# Design review: a minibinder against an Asp23/Gls24 family protein

The target was an Asp23/Gls24 family envelope stress response protein from Peptostreptococcaceae, possibly a single domain of it. All structures, gains and losses described here were computed rather than measured.

Target sequence: MENNNCGQIKISNEVVSTIAWIAALEVEGVESSQSIADKLLKNNGVKIQLEEEVVTVDIMVVVKFGFAIPDVAFKVQENVKNAVETMTGLDVSQVNIHVQGVSFKKDKEEAKKN

Starting design, an 81-residue minibinder: SSRKEYLIKRFRKLKKKLLEKEYGGEEKKRIEEAFRRLERALEESPEKLIEVIEEVYKEFEDEEIRKMFRVFKEFLLLILN

The predicted pose of the binder on its target:
Amino acid sequence: MENNNCGQIKISNEVVSTIAWIAALEVEGVESSQSIADKLLKNNGVKIQLEEEVVTVDIMVVVKFGFAIPDVAFKVQENVKNAVETMTGLDVSQVNIHVQGVSFKKDKEEAKKN
Amino acid sequence: SSRKEYLIKRFRKLKKKLLEKEYGGEEKKRIEEAFRRLERALEESPEKLIEVIEEVYKEFEDEEIRKMFRVFKEFLLLILN
């Protein structure tokens, strides 16, 4: 992994957290409405720890009604790891998913198309 | 120069990731052309690069390809500012 060669490009926690968040919201079953997403972000919904070029990600999500929480959480872990590693070149060792609740929104049709 | 080298490595890894799936000849050509356009845009300016990536992902119907370019665009917006 040569992302740290020369040390001329430094990837901030902000970059990693933004990519991780976008990847999490793309997963089917994750509540992605703007109001809920903004509320989670304001409450430190994404935390990045970058130590010795190893990244740990902690993400808070709300799961939509009708989706199995363990399945959604696993897919979020997979998608976040894949996105961060592919885009940045960093090594992601852990993606910890913290499910904050279940959404009972009436926009089920819109959510299924996401 | 080192920024350009870093970004070219990212383009090539993303292209490899997309091409891990088997696509028909037309779609494969579109993927390869997209990355050639992105590399040329990088040589011109950051503004041109963003313009080109906005155009590129719209040329694909495959949802997985569109998602990867969309995430990549957000990544570029963050590191070019």

The binder sat on the target through its first and fourth helices. On helix 4, Val71, Phe72, Phe75, Leu78 and Ile79 covered a largely hydrophobic helical surface formed by target Val15, Thr18, Ile19, Met87 and Thr88. Beside them, binder Glu74 lay against target Ile22, and binder Arg70 formed a salt bridge with target Glu26. Helix 1 rested on the target loop around Ile9 and made hydrogen bonds to target Gln8, Asn82 and the backbone of Thr86 and Thr88.

Each variant was made from, and compared with, the best design so far. Residues below belong to the binder unless identified as the target's.

## The contact face of helix 4

V71R+L78I changed Val71, which touched target Ile19 and Met87, and Leu78, which touched target Val15 and Thr18. The pair was expected to lower affinity. Arg71 formed a salt bridge with target Glu26 and a hydrogen bond to target Asn79 but left target Ile19, while Ile78 kept its partners and added target Glu14. The new polar contacts may not have repaid the lost hydrophobic packing, though neither substitution was isolated.

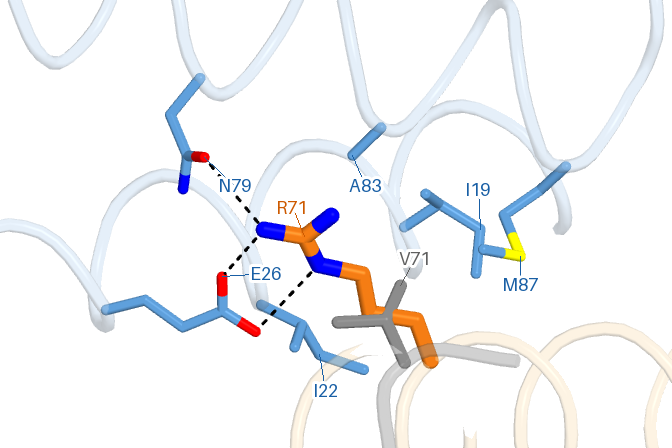
V71R near target Ile19, Glu26, Asn79 and Met87, with the old side chain gray, the new one orange and target residues blue. Throughout, dashed lines are the polar contacts of just the one model drawn; the text follows the consensus of the predictions, so the two can differ.

L78A shortened the leucine lying against target Val15 and Thr18. With this substitution, the prediction was that binding would be compromised. Ala78 reached only target Val15, suggesting that a methyl group was too small to cover the site.

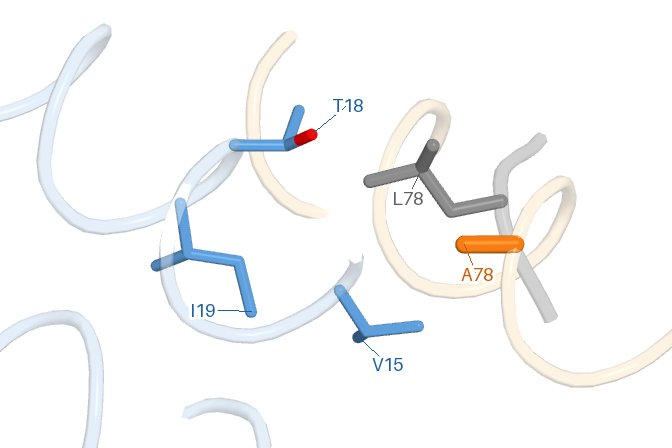
L78A beside target Val15, Thr18 and Ile19.

## The target loop and the hydrophobic patch

R3Q+Y6L+R70Y replaced Arg3 and Tyr6, both against target Ile9, and Arg70, the partner of target Glu26. Tyr6 also hydrogen-bonded to the backbone of target Thr88. The predicted outcome was a large loss of affinity. The binder could not be placed reliably, perhaps because several anchors were removed at once.

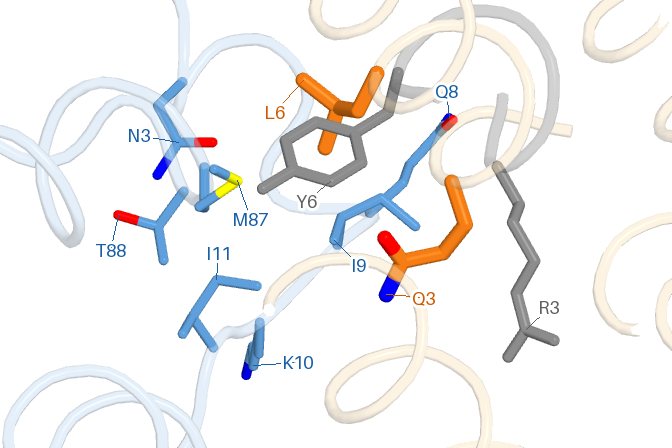
Y6L and R3Q laid onto the earlier design's pose, near target Gln8, Ile9, Ile11 and Thr88.

F72P+F75W altered Phe72, which touched target Met87, and Phe75, which lay among target Val15, Ile19, Met87 and Thr88. The thing to know about this pair is that it greatly weakened the modelled interaction. No dependable binding arrangement emerged. Proline may have disrupted helix 4, tryptophan may have crowded the patch, or both.

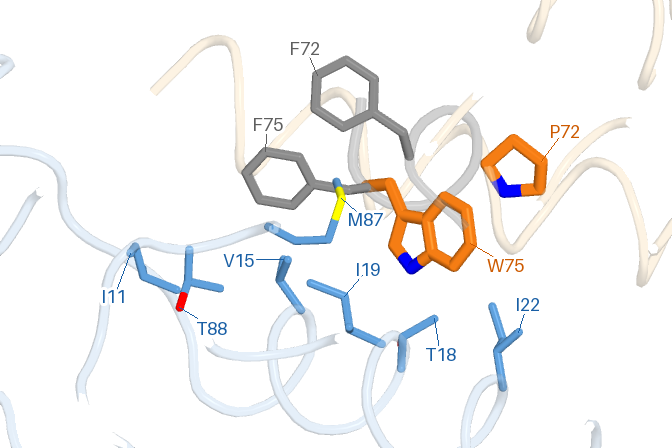
F75W and F72P with target Val15, Ile19, Met87 and Thr88.

L14F+F72Y+L78P changed Leu14, which grazed target Thr86 and Met87, along with Phe72 on target Met87 and Leu78 on target Val15 and Thr18. The outcome was a large loss of predicted binding, and the binder's position became uncertain. A proline within helix 4 was a plausible cause, but the larger aromatic side chains could also have contributed.

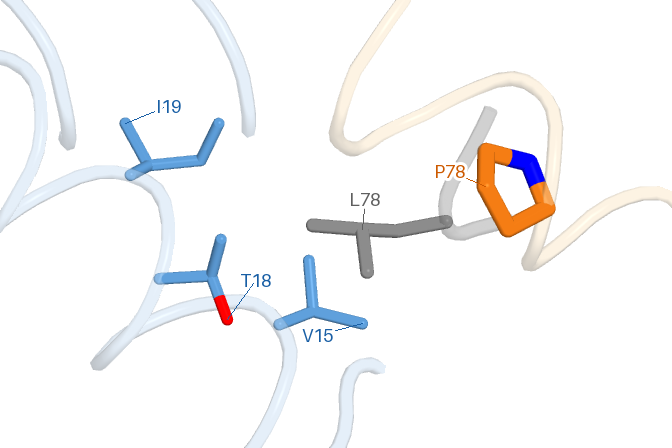
L78P laid onto the earlier design's pose, beside target Val15, Thr18 and Ile19.

F75M exchanged only the ring that spanned target Val15, Ile19, Met87 and Thr88. Introducing it gave much looser predicted binding, with no trustworthy model of the complex. Since methionine is also hydrophobic, the site probably depended on the broad, rigid shape of phenylalanine.

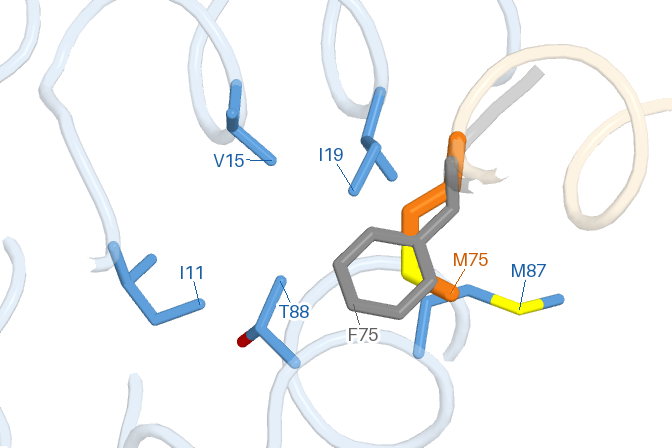
F75M among target Ile11, Val15, Ile19, Met87 and Thr88.

L78H put a polar ring in place of the leucine on target Val15 and Thr18. It was expected to reduce affinity. His78 kept only target Val15. Elsewhere, Arg70 lost its salt bridge, and Val71 replaced Glu74 against target Ile22. Like alanine, histidine seemed unable to reproduce leucine's nonpolar fit.

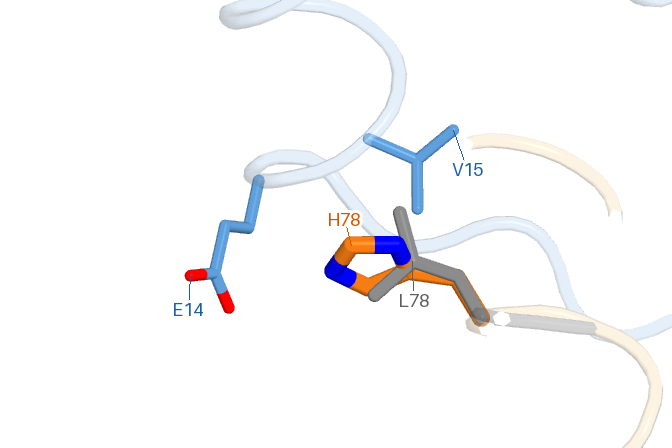
L78H near target Glu14 and Val15, with the old binder laid onto the new pose.

## The polar margins

R10A removed a side chain that hydrogen-bonded to the backbone of target Thr86 and leaned on target Thr88. Without it, binding was predicted to be severely compromised, and no clear placement was found. Arginine probably anchored helix 1 at the end of this target helix, where backbone carbonyls tend to be free to accept hydrogen bonds.

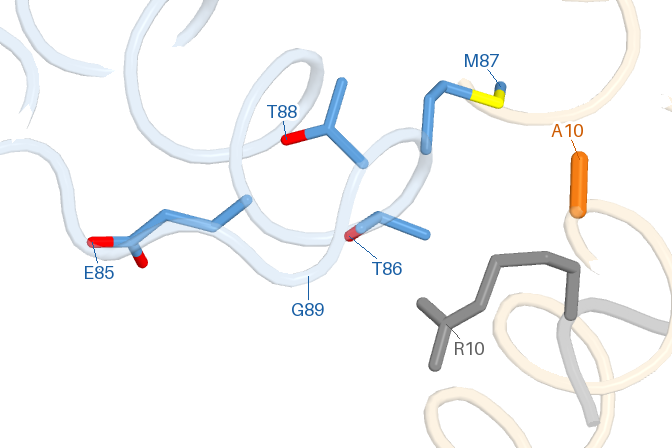
R10A beside target Thr86, Met87 and Thr88.

S2P+M68Q replaced Ser2, hydrogen-bonded to target Gln8, and Met68, which brushed target Thr86 and Met87. The predicted outcome was a gain of affinity, and this variant displaced the start as the best design so far. Pro2 made no consistent contact and Gln68 only skimmed target Met87, so the contacts did not explain the gain.

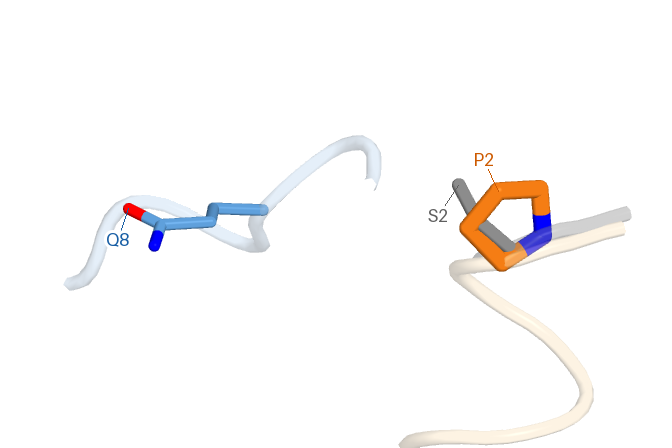
S2P next to target Gln8.

Q68R changed the new glutamine, which had scarcely reached target Met87. This substitution strengthened the modelled interaction and was carried forward. Arg68 formed a salt bridge with target Glu26 and a hydrogen bond to target Asn79. Arg71 had found the same partners, but from position 68 arginine could apparently reach them without sacrificing a central hydrophobic contact.

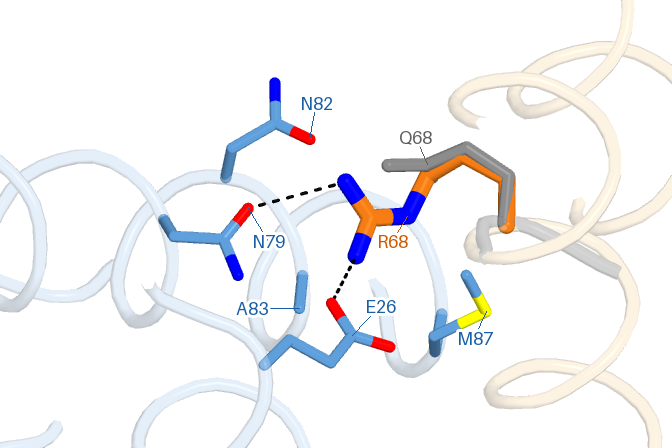
Q68R with target Glu26, Asn79, Asn82 and Met87.

## Packing around target Ile9 and Met87

Y6F+F72M removed the hydroxyl from Tyr6, which by then touched target Cys6, Ile9 and Ile11 and bonded to the backbone of target Thr88. It also replaced the Phe72 ring on target Met87. The outcome was a loss of predicted binding. Phe6 lacked the hydrogen bond, while Met72 stayed on target Met87, joined by Leu14. Arg3 lost target Ile9 and Phe75 lost target Thr88, suggesting a shift that either substitution could have caused.

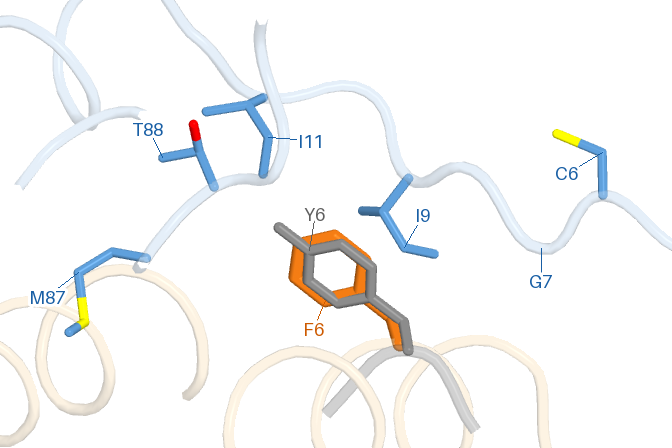
Y6F near target Cys6, Ile9, Ile11 and Thr88.

Y6F+F11M+V71I combined the same tyrosine substitution with changes to Phe11, which had no lasting target contact, and Val71, on target Ile19 and Met87. Introducing them gave tighter predicted binding, and all three were kept. Ile71 held valine's partners and added target Ile22, Ala23 and Glu26, whereas Phe6 touched only target Ile9 and Met11 made no regular contact. Arg68 gained a hydrogen bond to target Asn82, and Phe75 reached target Ile11. Fuller packing at position 71 was a plausible reason, although no variant isolated it.

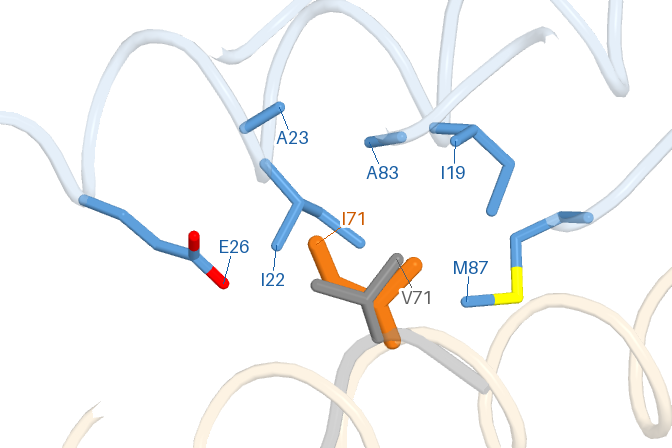
V71I among target Ile19, Ile22, Ala23, Glu26 and Met87.

K13D+F72M changed Lys13, resting on target Thr86, and Phe72, on target Met87. The pair was expected to lower affinity sharply. Asp13 hardly reached target Thr86, and although Met72 kept its partner, Arg68 lost target Asn82 and Phe75 lost target Thr88. That last loss occurred in both F72M variants, hinting that the Phe72 ring supported Phe75. The shorter, oppositely charged residue at position 13 may have added to the cost.

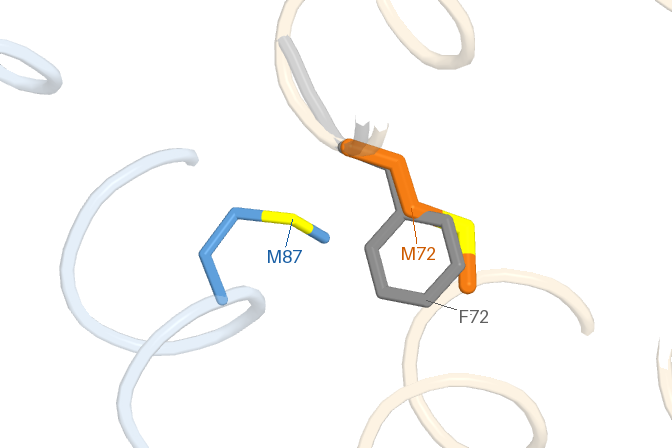
F72M against target Met87.

K13I+L14G+I79Y replaced Lys13 on target Thr86, Leu14 on target Thr86 and Met87, and Ile79 on target Val15. With these changes, binding was predicted to be badly impaired, and the complex could not be modelled with confidence. Glycine may have removed packing and loosened helix 1, but its effect could not be separated from the others.

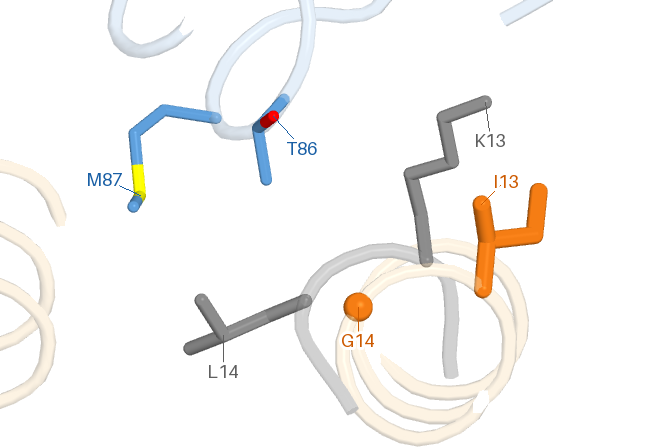
L14G and K13I laid onto the earlier design's pose, beside target Thr86 and Met87.

## The rim at target Glu26

R68Q restored glutamine in place of the arginine that engaged target Glu26, Asn79 and Asn82. The predicted outcome was a loss of affinity. Gln68 made only glancing contacts and Ile71 lost target Ile22, although Arg70 paired with target Glu26 and Leu78 reached target Ile19. In agreement with Q68R, arginine's length and charge appeared to matter here.

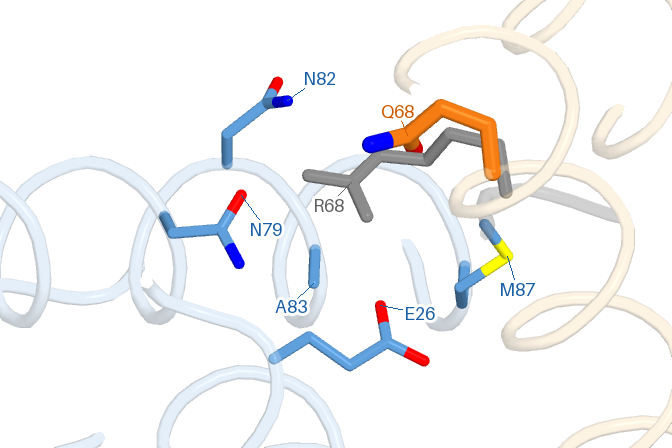
R68Q near target Glu26, Asn79 and Asn82.

K67I replaced a lysine that lay against target Glu26 and hydrogen-bonded to its backbone. This single substitution greatly weakened the modelled interaction. Ile67 still touched target Glu26, but the hydrogen bond was gone. Losing that bond, and a positive charge beside an acidic residue, was the likely cause.

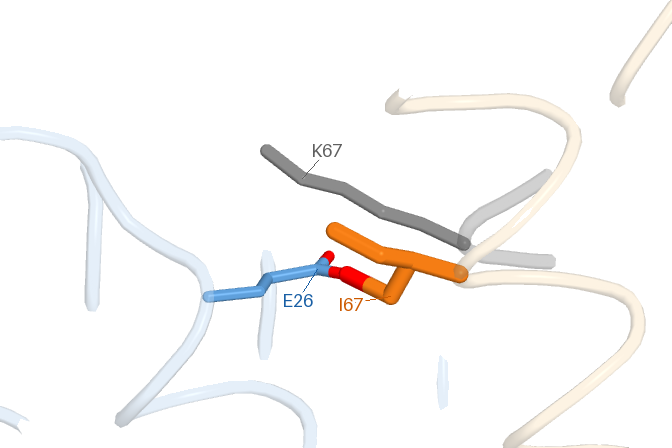
K67I beside target Glu26.

## The whole interface

The best design overall was S2P+Y6F+F11M+M68R+V71I relative to the start. It was predicted to bind far better than the starting design, with a confidently modelled interface.

Final sequence: SPRKEFLIKRMRKLKKKLLEKEYGGEEKKRIEEAFRRLERALEESPEKLIEVIEEVYKEFEDEEIRKRFRIFKEFLLLILN

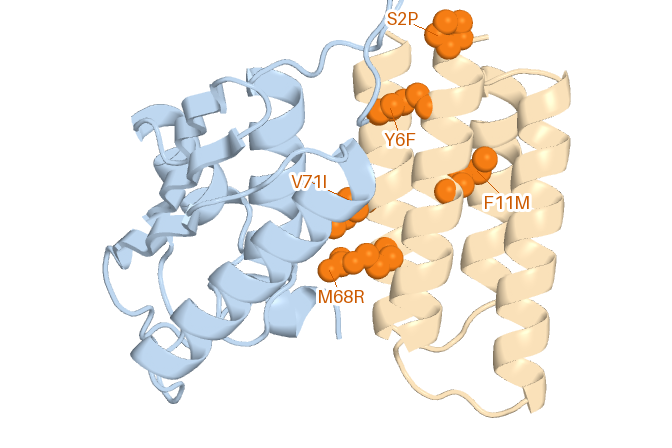
The final complex, with the target pale blue, the binder pale orange and side chains that differ from the start as orange spheres.

The predictions favored a hydrophobic face on helix 4 over target Val15, Ile19 and Met87. Single substitutions supported phenylalanine at position 75 and leucine at 78, while isoleucine at 71 and phenylalanine at 72 drew support only from combined changes. Around that face, they favored long, basic side chains: Arg10 at the backbone of target Thr86, Lys67 at the backbone of target Glu26, and Arg68 reaching target Glu26, Asn79 and Asn82.

They disfavored replacing those basic anchors with neutral residues, methionine at 75, and a small or polar residue at 78. Less certainly, because other substitutions came with them, they also argued against proline within helix 4, arginine at 71, aspartate at 13 and glycine at 14.